Editing a nanobody against a GspF domain protein

The target is a type II secretion system protein GspF domain-containing protein from Lentisphaerota.

Target sequence: MNLPDKQQRNARFWRKFLRLTRGRVPVLRTLEVVAGEENDAAFRAVISSIKEAMEQGTSMSQALRKYPSEFSASVIELVGMAEKSGAWDEILREIVDGLSEGTFE

Starting nanobody, numbered sequentially along the chain: EVQLVESGGGLVQPGGSLRLSCVGSGRTSSIIFMGWYRQAPGQEPEFLARIFRSGFIMYADSVKGRFTISRDLAKSTVYLQMDYLKPEDTAVYYCNALLGPDGAQAWGQGTQVTVSS

Backbone model:
Amino acid sequence: MNLPDKQQRNARFWRKFLRLTRGRVPVLRTLEVVAGEENDAAFRAVISSIKEAMEQGTSMSQALRKYPSEFSASVIELVGMAEKSGAWDEILREIVDGLSEGTFE
Amino acid sequence: EVQLVESGGGLVQPGGSLRLSCVGSGRTSSIIFMGWYRQAPGQEPEFLARIFRSGFIMYADSVKGRFTISRDLAKSTVYLQMDYLKPEDTAVYYCNALLGPDGAQAWGQGTQVTVSS
């Protein structure tokens, strides 16, 4: 997968995540829905692994650290801030906008 | 790389006001947010405020209502307006920025603020 296709897939993932979070869908259900909609089998497995880690008590930011080729360190830091502050809508929007602008590439 | 330079520190009486500036230079397009910390001697750094590219702002509870963060995007500059200053606000004030994609942080050299009669 080349860089623009990977960037587009990552942007789609975070946009879906933001949309479901704004709809008050719990995070584990959100990951289940997004995994079910993902056509790329390798990325679907990554999403499923994150969900499984969180079911066992791992924070989302820590689960993401296992996949640095998929999630930049700065995106992971922002997820950690959302976890600590509760400002999920605002921070997820920063992630989505930043991906569109290339800030996390 | 991004370089941050603070200015505006000084001596001020209790109840007074001070405005700090932080100018960013270099690869400023990589900045995710800019913000302010402070550190008094012998203490851990304390988060004060940060402002994201979108204009979203976060404040520490300890300064909410007294400190205001703002910015000038054209100048890659953030400001910290500090009102109703107290002796316990005495510290070195540091500007910081989170950079993408590596999650690196840039820090300024700090500016001293002293609140004393």

Nothing here is measured in a lab: the structures are computed, and each effect is judged from the predicted interface.

1. We begin with two edits together, F52Y in CDR2 and G103S in CDR3. For this variant, predicted affinity falls relative to the starting nanobody, our first parent. Binder F52 rests against target L78 and E94, while the tyrosine keeps only E94. The new serine meets target A73, and both it and binder L99 gain backbone hydrogen bonds to target S74. A hydroxyl may be unwelcome near the nonpolar L78, but we cannot separate the edits, and we keep neither.

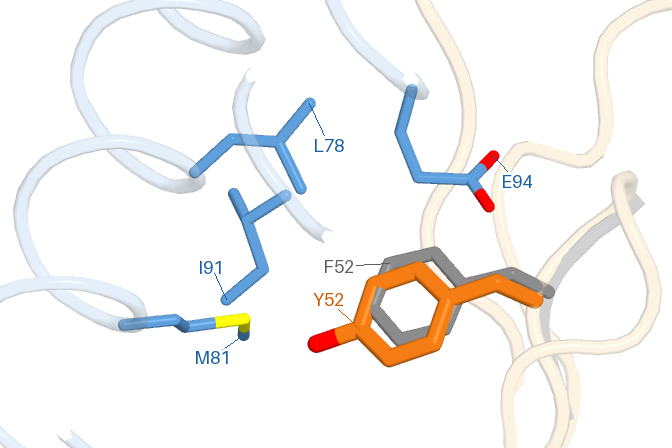
F52Y beside target L78, M81, I91 and E94, with the old side chain in gray, the new one in orange and target residues in blue. In every panel, a dashed line is a polar contact in that particular model; the description keeps to bonds found in a majority of the models.

2. Next comes I57T, in CDR2. The modelled complex is likely tighter than with the parent. Neither isoleucine nor threonine makes a lasting contact with the target here, so the contacts do not explain the gain. We carry I57T forward in the new parent.

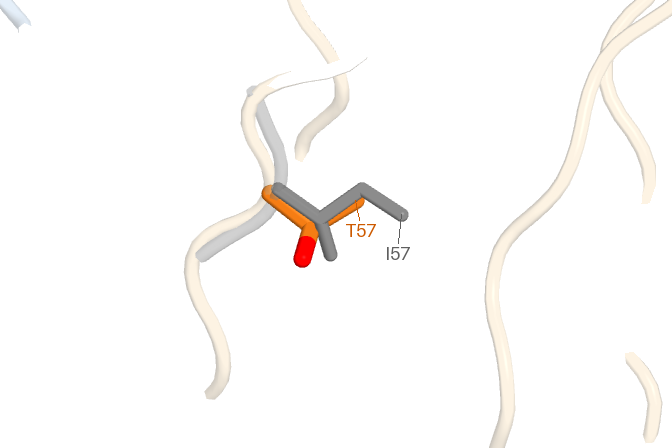
I57T, with no target residue near enough to draw.

3. The edit L98Q, in CDR3, is predicted to weaken binding. Binder L98 lies against target E77, whereas glutamine only grazes E77 and S74. Binder L99 and G103 gain backbone hydrogen bonds to target S74, but binder P101 loses its backbone bond to target A73. A polar amide probably covers this spot less well than leucine does. The parent stays.

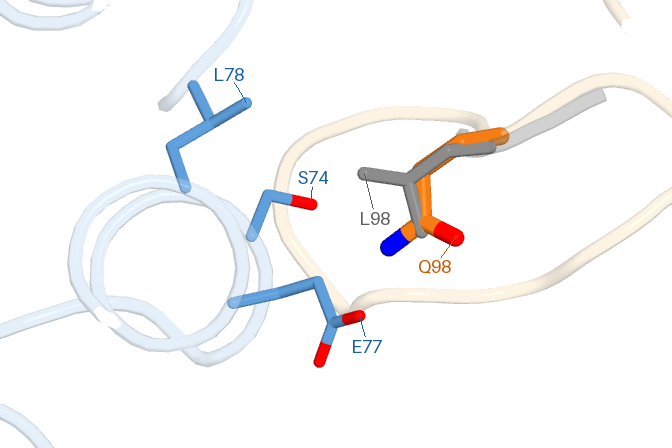
L98Q with target S74, E77 and L78.

4. For the F33S variant, in CDR1, computed affinity falls far below the parent's. The binder's ring covers target L78 and M81, and serine holds on to neither. The nanobody shifts, bringing its Y37 to target E77 and its M58 to target M81 and I91. Meanwhile binder I32 leaves target L78, and binder P101 loses its bonds to the backbone of target A73 and S74. Serine is plausibly too small and polar for this hydrophobic patch, and we drop it.

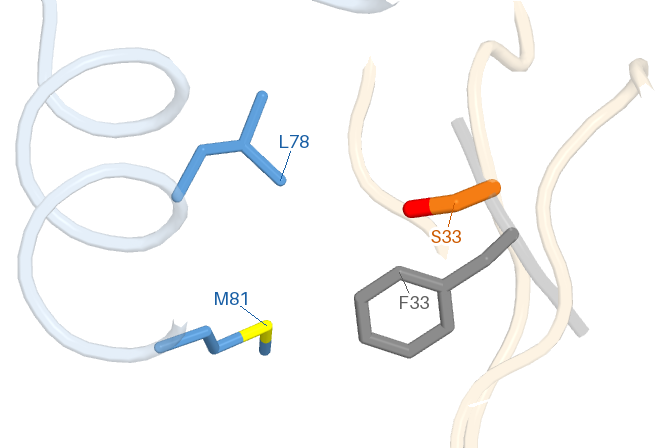
F33S with target L78 and M81.

5. With R53H in CDR2 and G100L in CDR3, the predicted complex is likely much looser than with the parent. Binder R53 forms a salt bridge with target E101; histidine, shorter and mostly uncharged, sits against target F104 instead. The leucine reaches target S74 and G98, but binder P101 loses its backbone pairing with target A73 and S74, and binder I32 leaves target F104. Lost charge pairing or a crowded loop could each be responsible. Neither edit is kept.

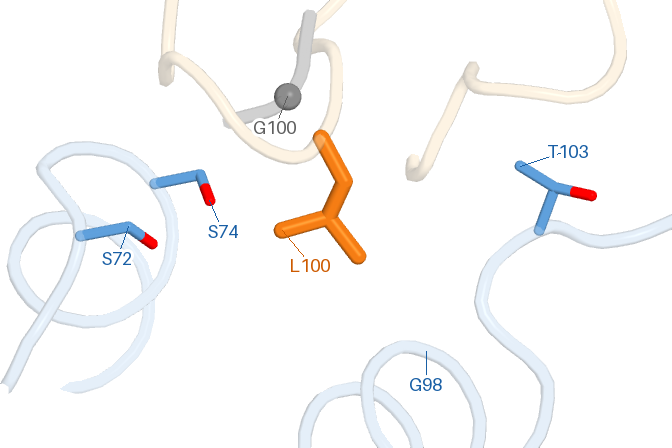
G100L with target S72, S74, G98 and T103.

6. Pairing R50Y in CDR2 with P101A in CDR3 is predicted to weaken binding greatly. Tyrosine touches target M81, as arginine does. Alanine keeps proline's contacts with target A73, F104 and E105 but loses its hydrogen bonds to target S74, which now bonds to the backbone of binder L99 and G100. Proline's rigidity may help shape the loop, though the cost could also come from R50Y. The parent is unchanged.

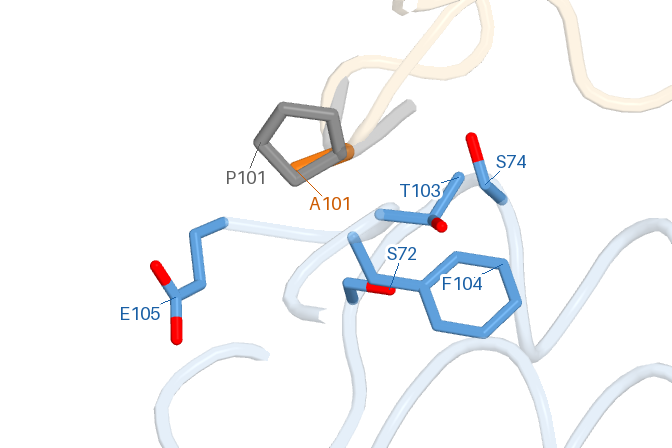
P101A with target S72, S74, T103, F104 and E105.

7. Now take neighbouring CDR3 edits, G100Y and P101L. Expected affinity drops steeply relative to the parent. Where glycine only brushes target S74 and T103, tyrosine lies against target G98 and F104. The leucine, however, merely skims target T103 and F104, without proline's close fit or its hydrogen bonds to target A73 and S74. Added bulk seems a poor exchange for that backbone pairing, and we discard both edits.

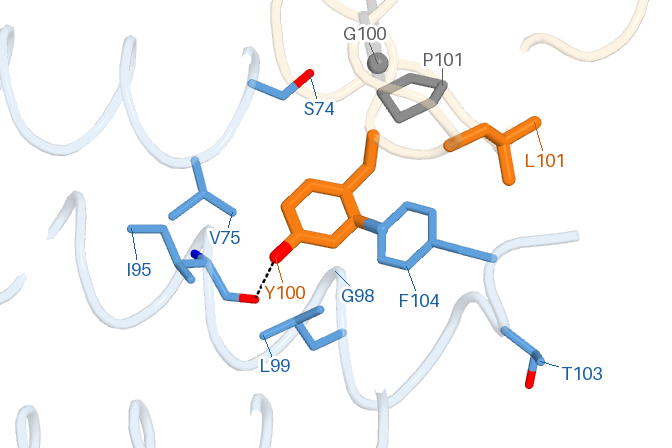
G100Y and P101L with target residues including S74, G98, T103 and F104.

8. This design combines S30R and I32P in CDR1. Its modelled complex is likely far looser than the parent's. Arginine loses serine's faint touch on target T103. Binder I32 spans target L78, T103 and F104, while proline retains only F104. The nanobody also moves, and its P101 loses a hydrogen bond to target S74. Reduced hydrophobic cover is a reasonable suspect, but neither edit is tested alone, and neither is kept.

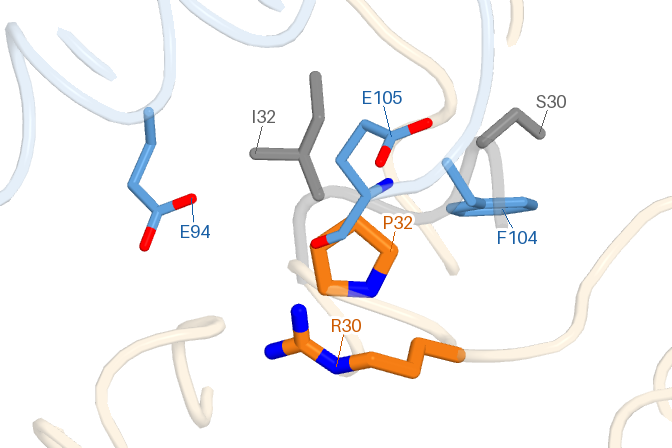
S30R and I32P with target E94, F104 and E105, the old binder laid onto the new pose.

9. Back in CDR3, L98F has essentially no effect on predicted binding. The ring keeps leucine's contact with target E77 and adds target S74, while binder P101 loses its backbone bond to target A73. The gain and the loss may cancel. The parent keeps its leucine.

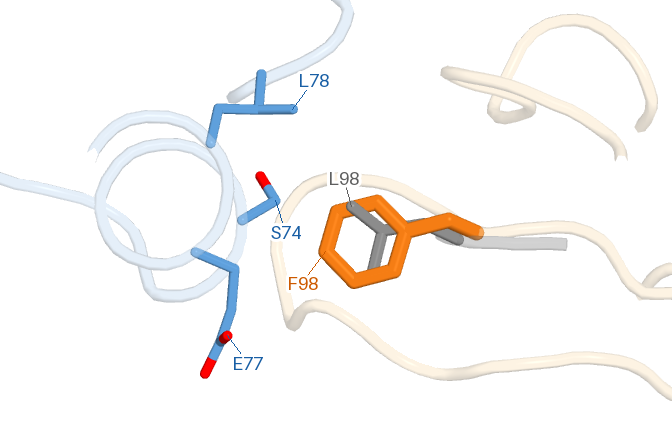
L98F with target S74, E77 and L78.

10. For the G103A variant, also in CDR3, predicted affinity rises over the parent's. The binder's glycine hardly reaches target A73 and S74, and alanine settles against both. Its methyl group probably fills a small gap at the start of that target helix, and may also steady the loop. G103A joins I57T in the parent.

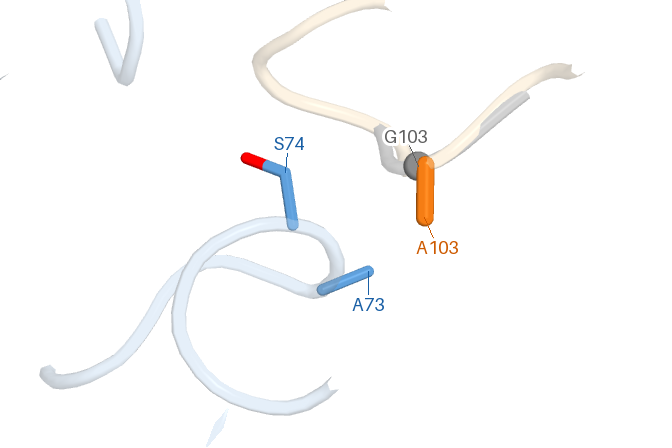
G103A with target A73 and S74.

11. With Q105E in the binder's CDR3, the computed complex is likely no different in strength from the parent's. Neither glutamine nor glutamate engages the target steadily, so the added negative charge apparently has little to act on. We leave this edit behind.

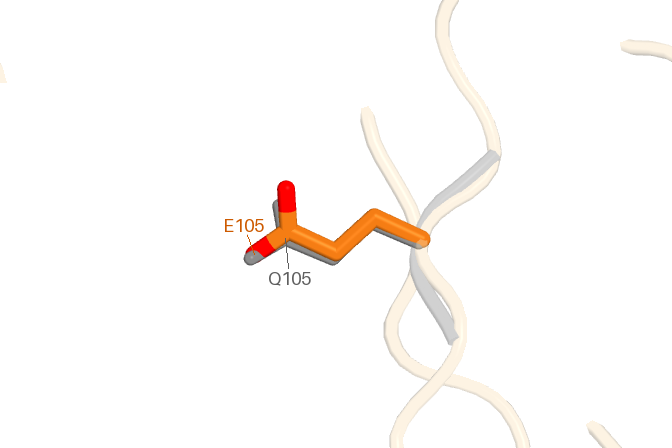
Q105E, with no target residue near enough to draw.

12. Together, R50W and F52M in CDR2 are predicted to weaken binding severely. In the parent, R50 lies against target M81, and F52 against target L78 and E94. The variant cannot be placed reliably on the target, so we have no new contacts to read. Reshaping both side chains may spoil the fit over this patch, but we cannot say which matters more. The parent stands.

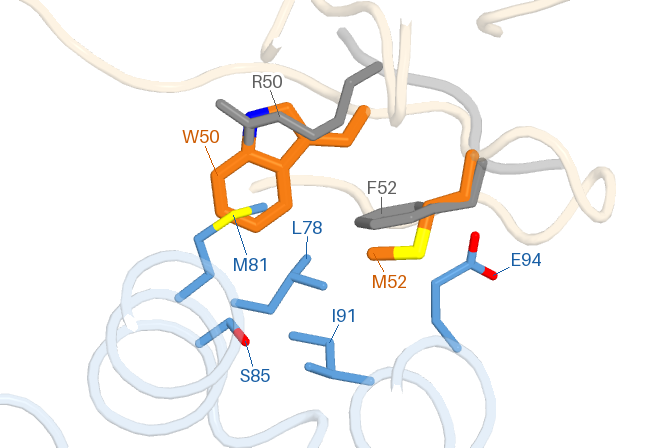
R50W and F52M with target L78, M81, S85, I91 and E94.

13. We return to L98F, now on the parent carrying G103A. Predicted affinity falls sharply. The leucine contacts target E77, but with phenylalanine the binding arrangement is too uncertain to describe. The same edit is neutral in design 9, and the parents differ only at binder position 103. Perhaps glycine there leaves the ring room that alanine takes away, a reminder that an edit's effect depends on its background. Leucine stays.

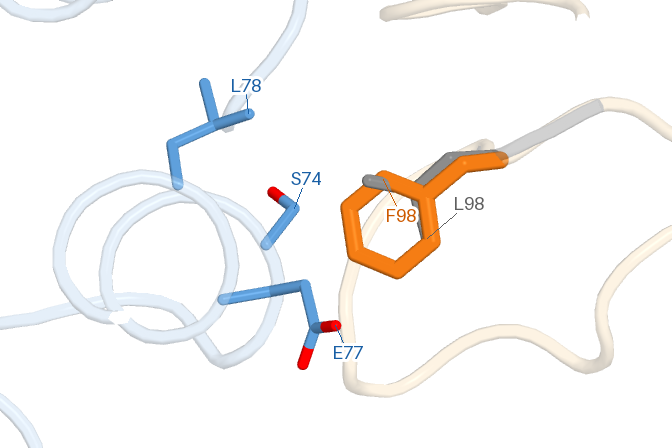
L98F with target S74, E77 and L78, the variant laid onto the earlier design's pose.

14. The modelled complex bearing S30D, in CDR1, is likely looser than with the parent. Serine and aspartate alike only graze target T103. Farther off, binder F33 loses target L78, binder A103 trades its packing against target S74 for a backbone hydrogen bond, and binder L99 also bonds to S74. The target's acidic C-terminal stretch might disfavor another negative charge, though the local contacts offer no explanation. We keep serine.

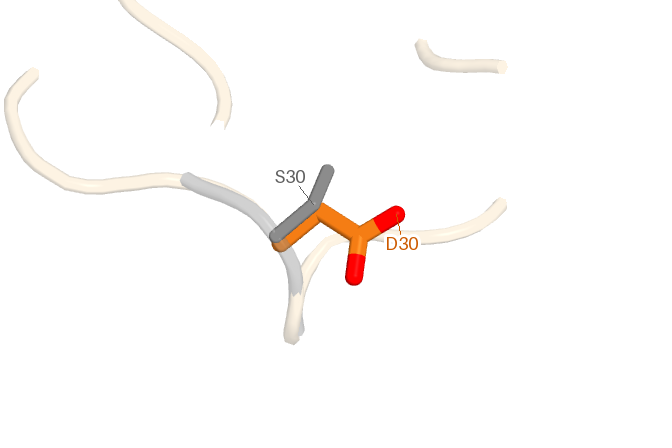
S30D, with no target residue near enough to draw.

15. F33V, in CDR1, has no clear effect on predicted binding. Valine gives up the ring's hold on target L78 and M81, keeping just a light touch on L78. However, binder F52 now also reaches target M81 and I91, and binder S54 adds a backbone hydrogen bond to target E94. CDR2 appears to compensate, and the contrast with serine suggests that a smaller residue is tolerated if it is hydrophobic. The parent does not change.

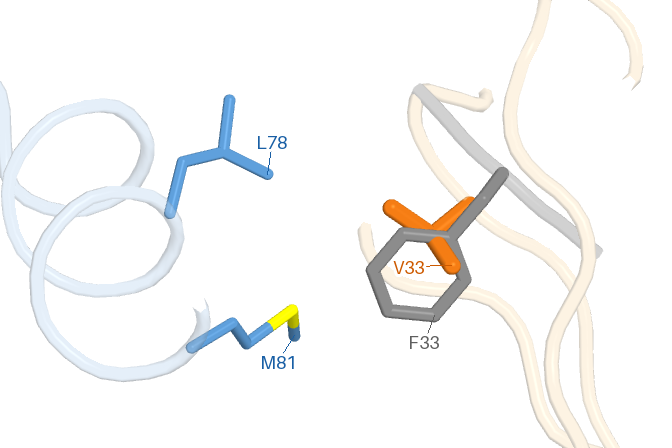
F33V with target L78 and M81.

16. For the T28I variant, in CDR1, computed affinity stays level with the parent's. This position has no persistent target contact before or after, so the extra hydrophobic surface presumably finds no partner. The edit is not carried forward.

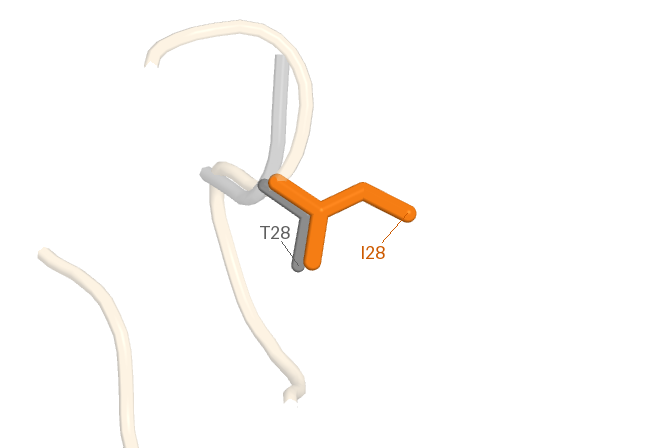
T28I, with no target residue near enough to draw.

17. Here F33V comes with G100A, in CDR3. The predicted complex is likely tighter than with the parent. Alanine nestles against target T103 and F104, where glycine only brushes S74 and T103. Valine again touches target L78 lightly, and CDR2 gains the same contacts as in design 15, while binder I32 lets go of target T103 and binder L98 of target E77. Since F33V alone is neutral on this parent, the gain points to G100A, at least alongside valine. Both edits enter the parent.

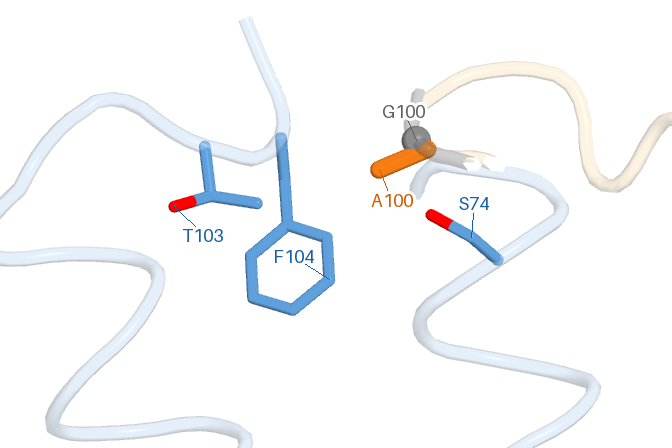
G100A with target S74, T103 and F104.

18. Combining F52W and F56I in CDR2 is expected to weaken binding greatly. Binder F52 by now contacts target L78, M81, I91 and E94, and the larger tryptophan loses L78 and M81. Binder F56 covers target A87 and E90, while isoleucine keeps only E90. Binder M58 also loses target I91. The phenylalanines seem to match this surface better, though we cannot divide the cost between the edits. We keep neither change.

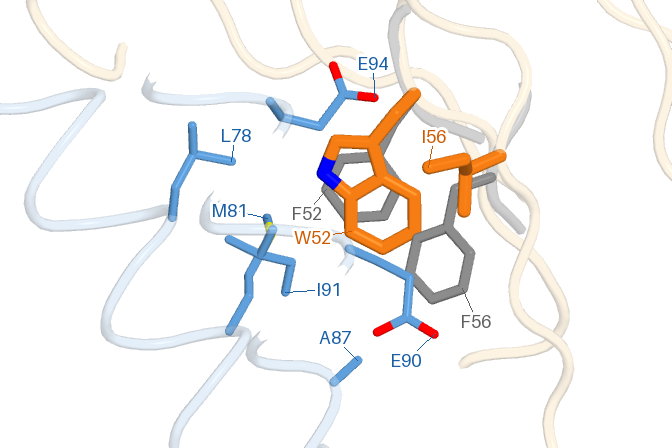
F52W and F56I with target L78, M81, A87, E90, I91 and E94.

19. For the I32N variant, in CDR1, predicted affinity falls far below the parent's. Binder I32 sits against target L78 and F104, and the asparagine variant yields no trustworthy placement to compare. The side chains are similar in size, so the likely problem is a polar amide facing nonpolar neighbours. Isoleucine stays.

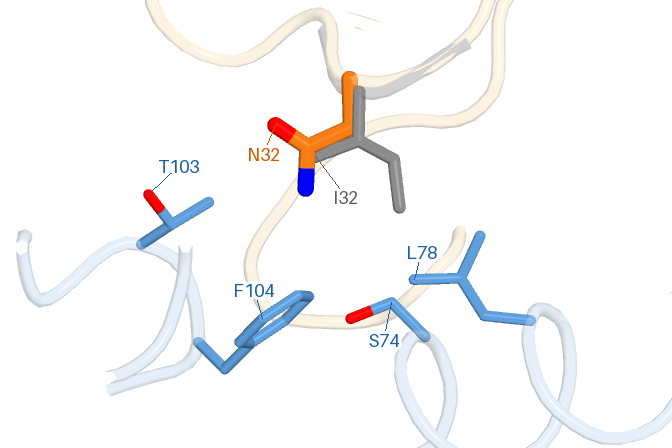
I32N with target S74, L78, T103 and F104, the variant laid onto the earlier design's pose.

The best overall is design 17, carrying F33V, I57T, G100A and G103A. It is predicted to bind far better than the starting nanobody, and its interface is modelled with confidence.

Final sequence: EVQLVESGGGLVQPGGSLRLSCVGSGRTSSIIVMGWYRQAPGQEPEFLARIFRSGFTMYADSVKGRFTISRDLAKSTVYLQMDYLKPEDTAVYYCNALLAPDAAQAWGQGTQVTVSS

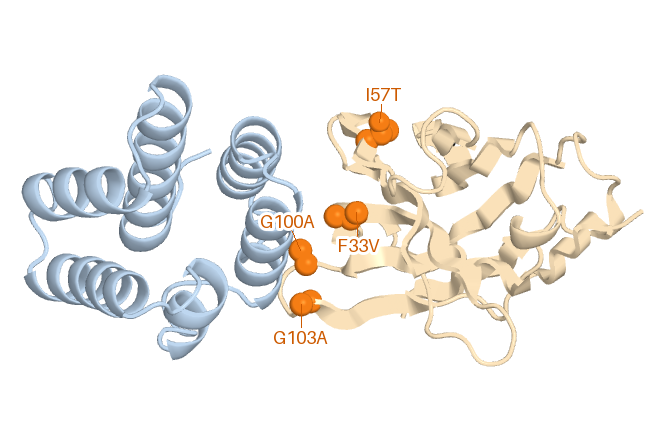
The whole final complex, with the target in pale blue, the binder in pale orange and the side chains that differ from the start as orange spheres.

So what does this target want from a binder? The predictions favor hydrophobic cover for target L78, M81, I91 and F104, supplied mainly by the binder's isoleucine at 32 and phenylalanine at 52. Around them, binder R50 lies against target M81, F56 against target A87 and E90, and M58 against target S85 and I91. The favored designs also keep partners for the target's acidic residues: a positive charge at binder 53 for target E101, and a small hydrogen bond donor at binder 54 for target E94. Support for these CDR2 residues comes from contacts and paired edits, so their individual worth is uncertain.

In CDR3, the predictions favor proline at binder 101, which pairs with the backbone of target A73 and S74 and rests against target F104 and E105. They favor small additions around it, alanines at binder 100 and 103, with leucine the safest choice at 98. Elsewhere on the binder, position 33 accepts valine or phenylalanine, and threonine is preferred at 57 for reasons the contacts do not show.

The predictions argue against the polar replacements tried at binder 32, 33 and 98, aspartate at 30, and phenylalanine at 98 alongside alanine at 103. With less certainty about the individual edits, they also disfavor bulky residues at 100 and replacing the binder's R50, F52, R53, F56 or P101. What they favor overall is keeping the hydrophobic patch covered and the backbone pairing intact, then filling nearby gaps a methyl group at a time.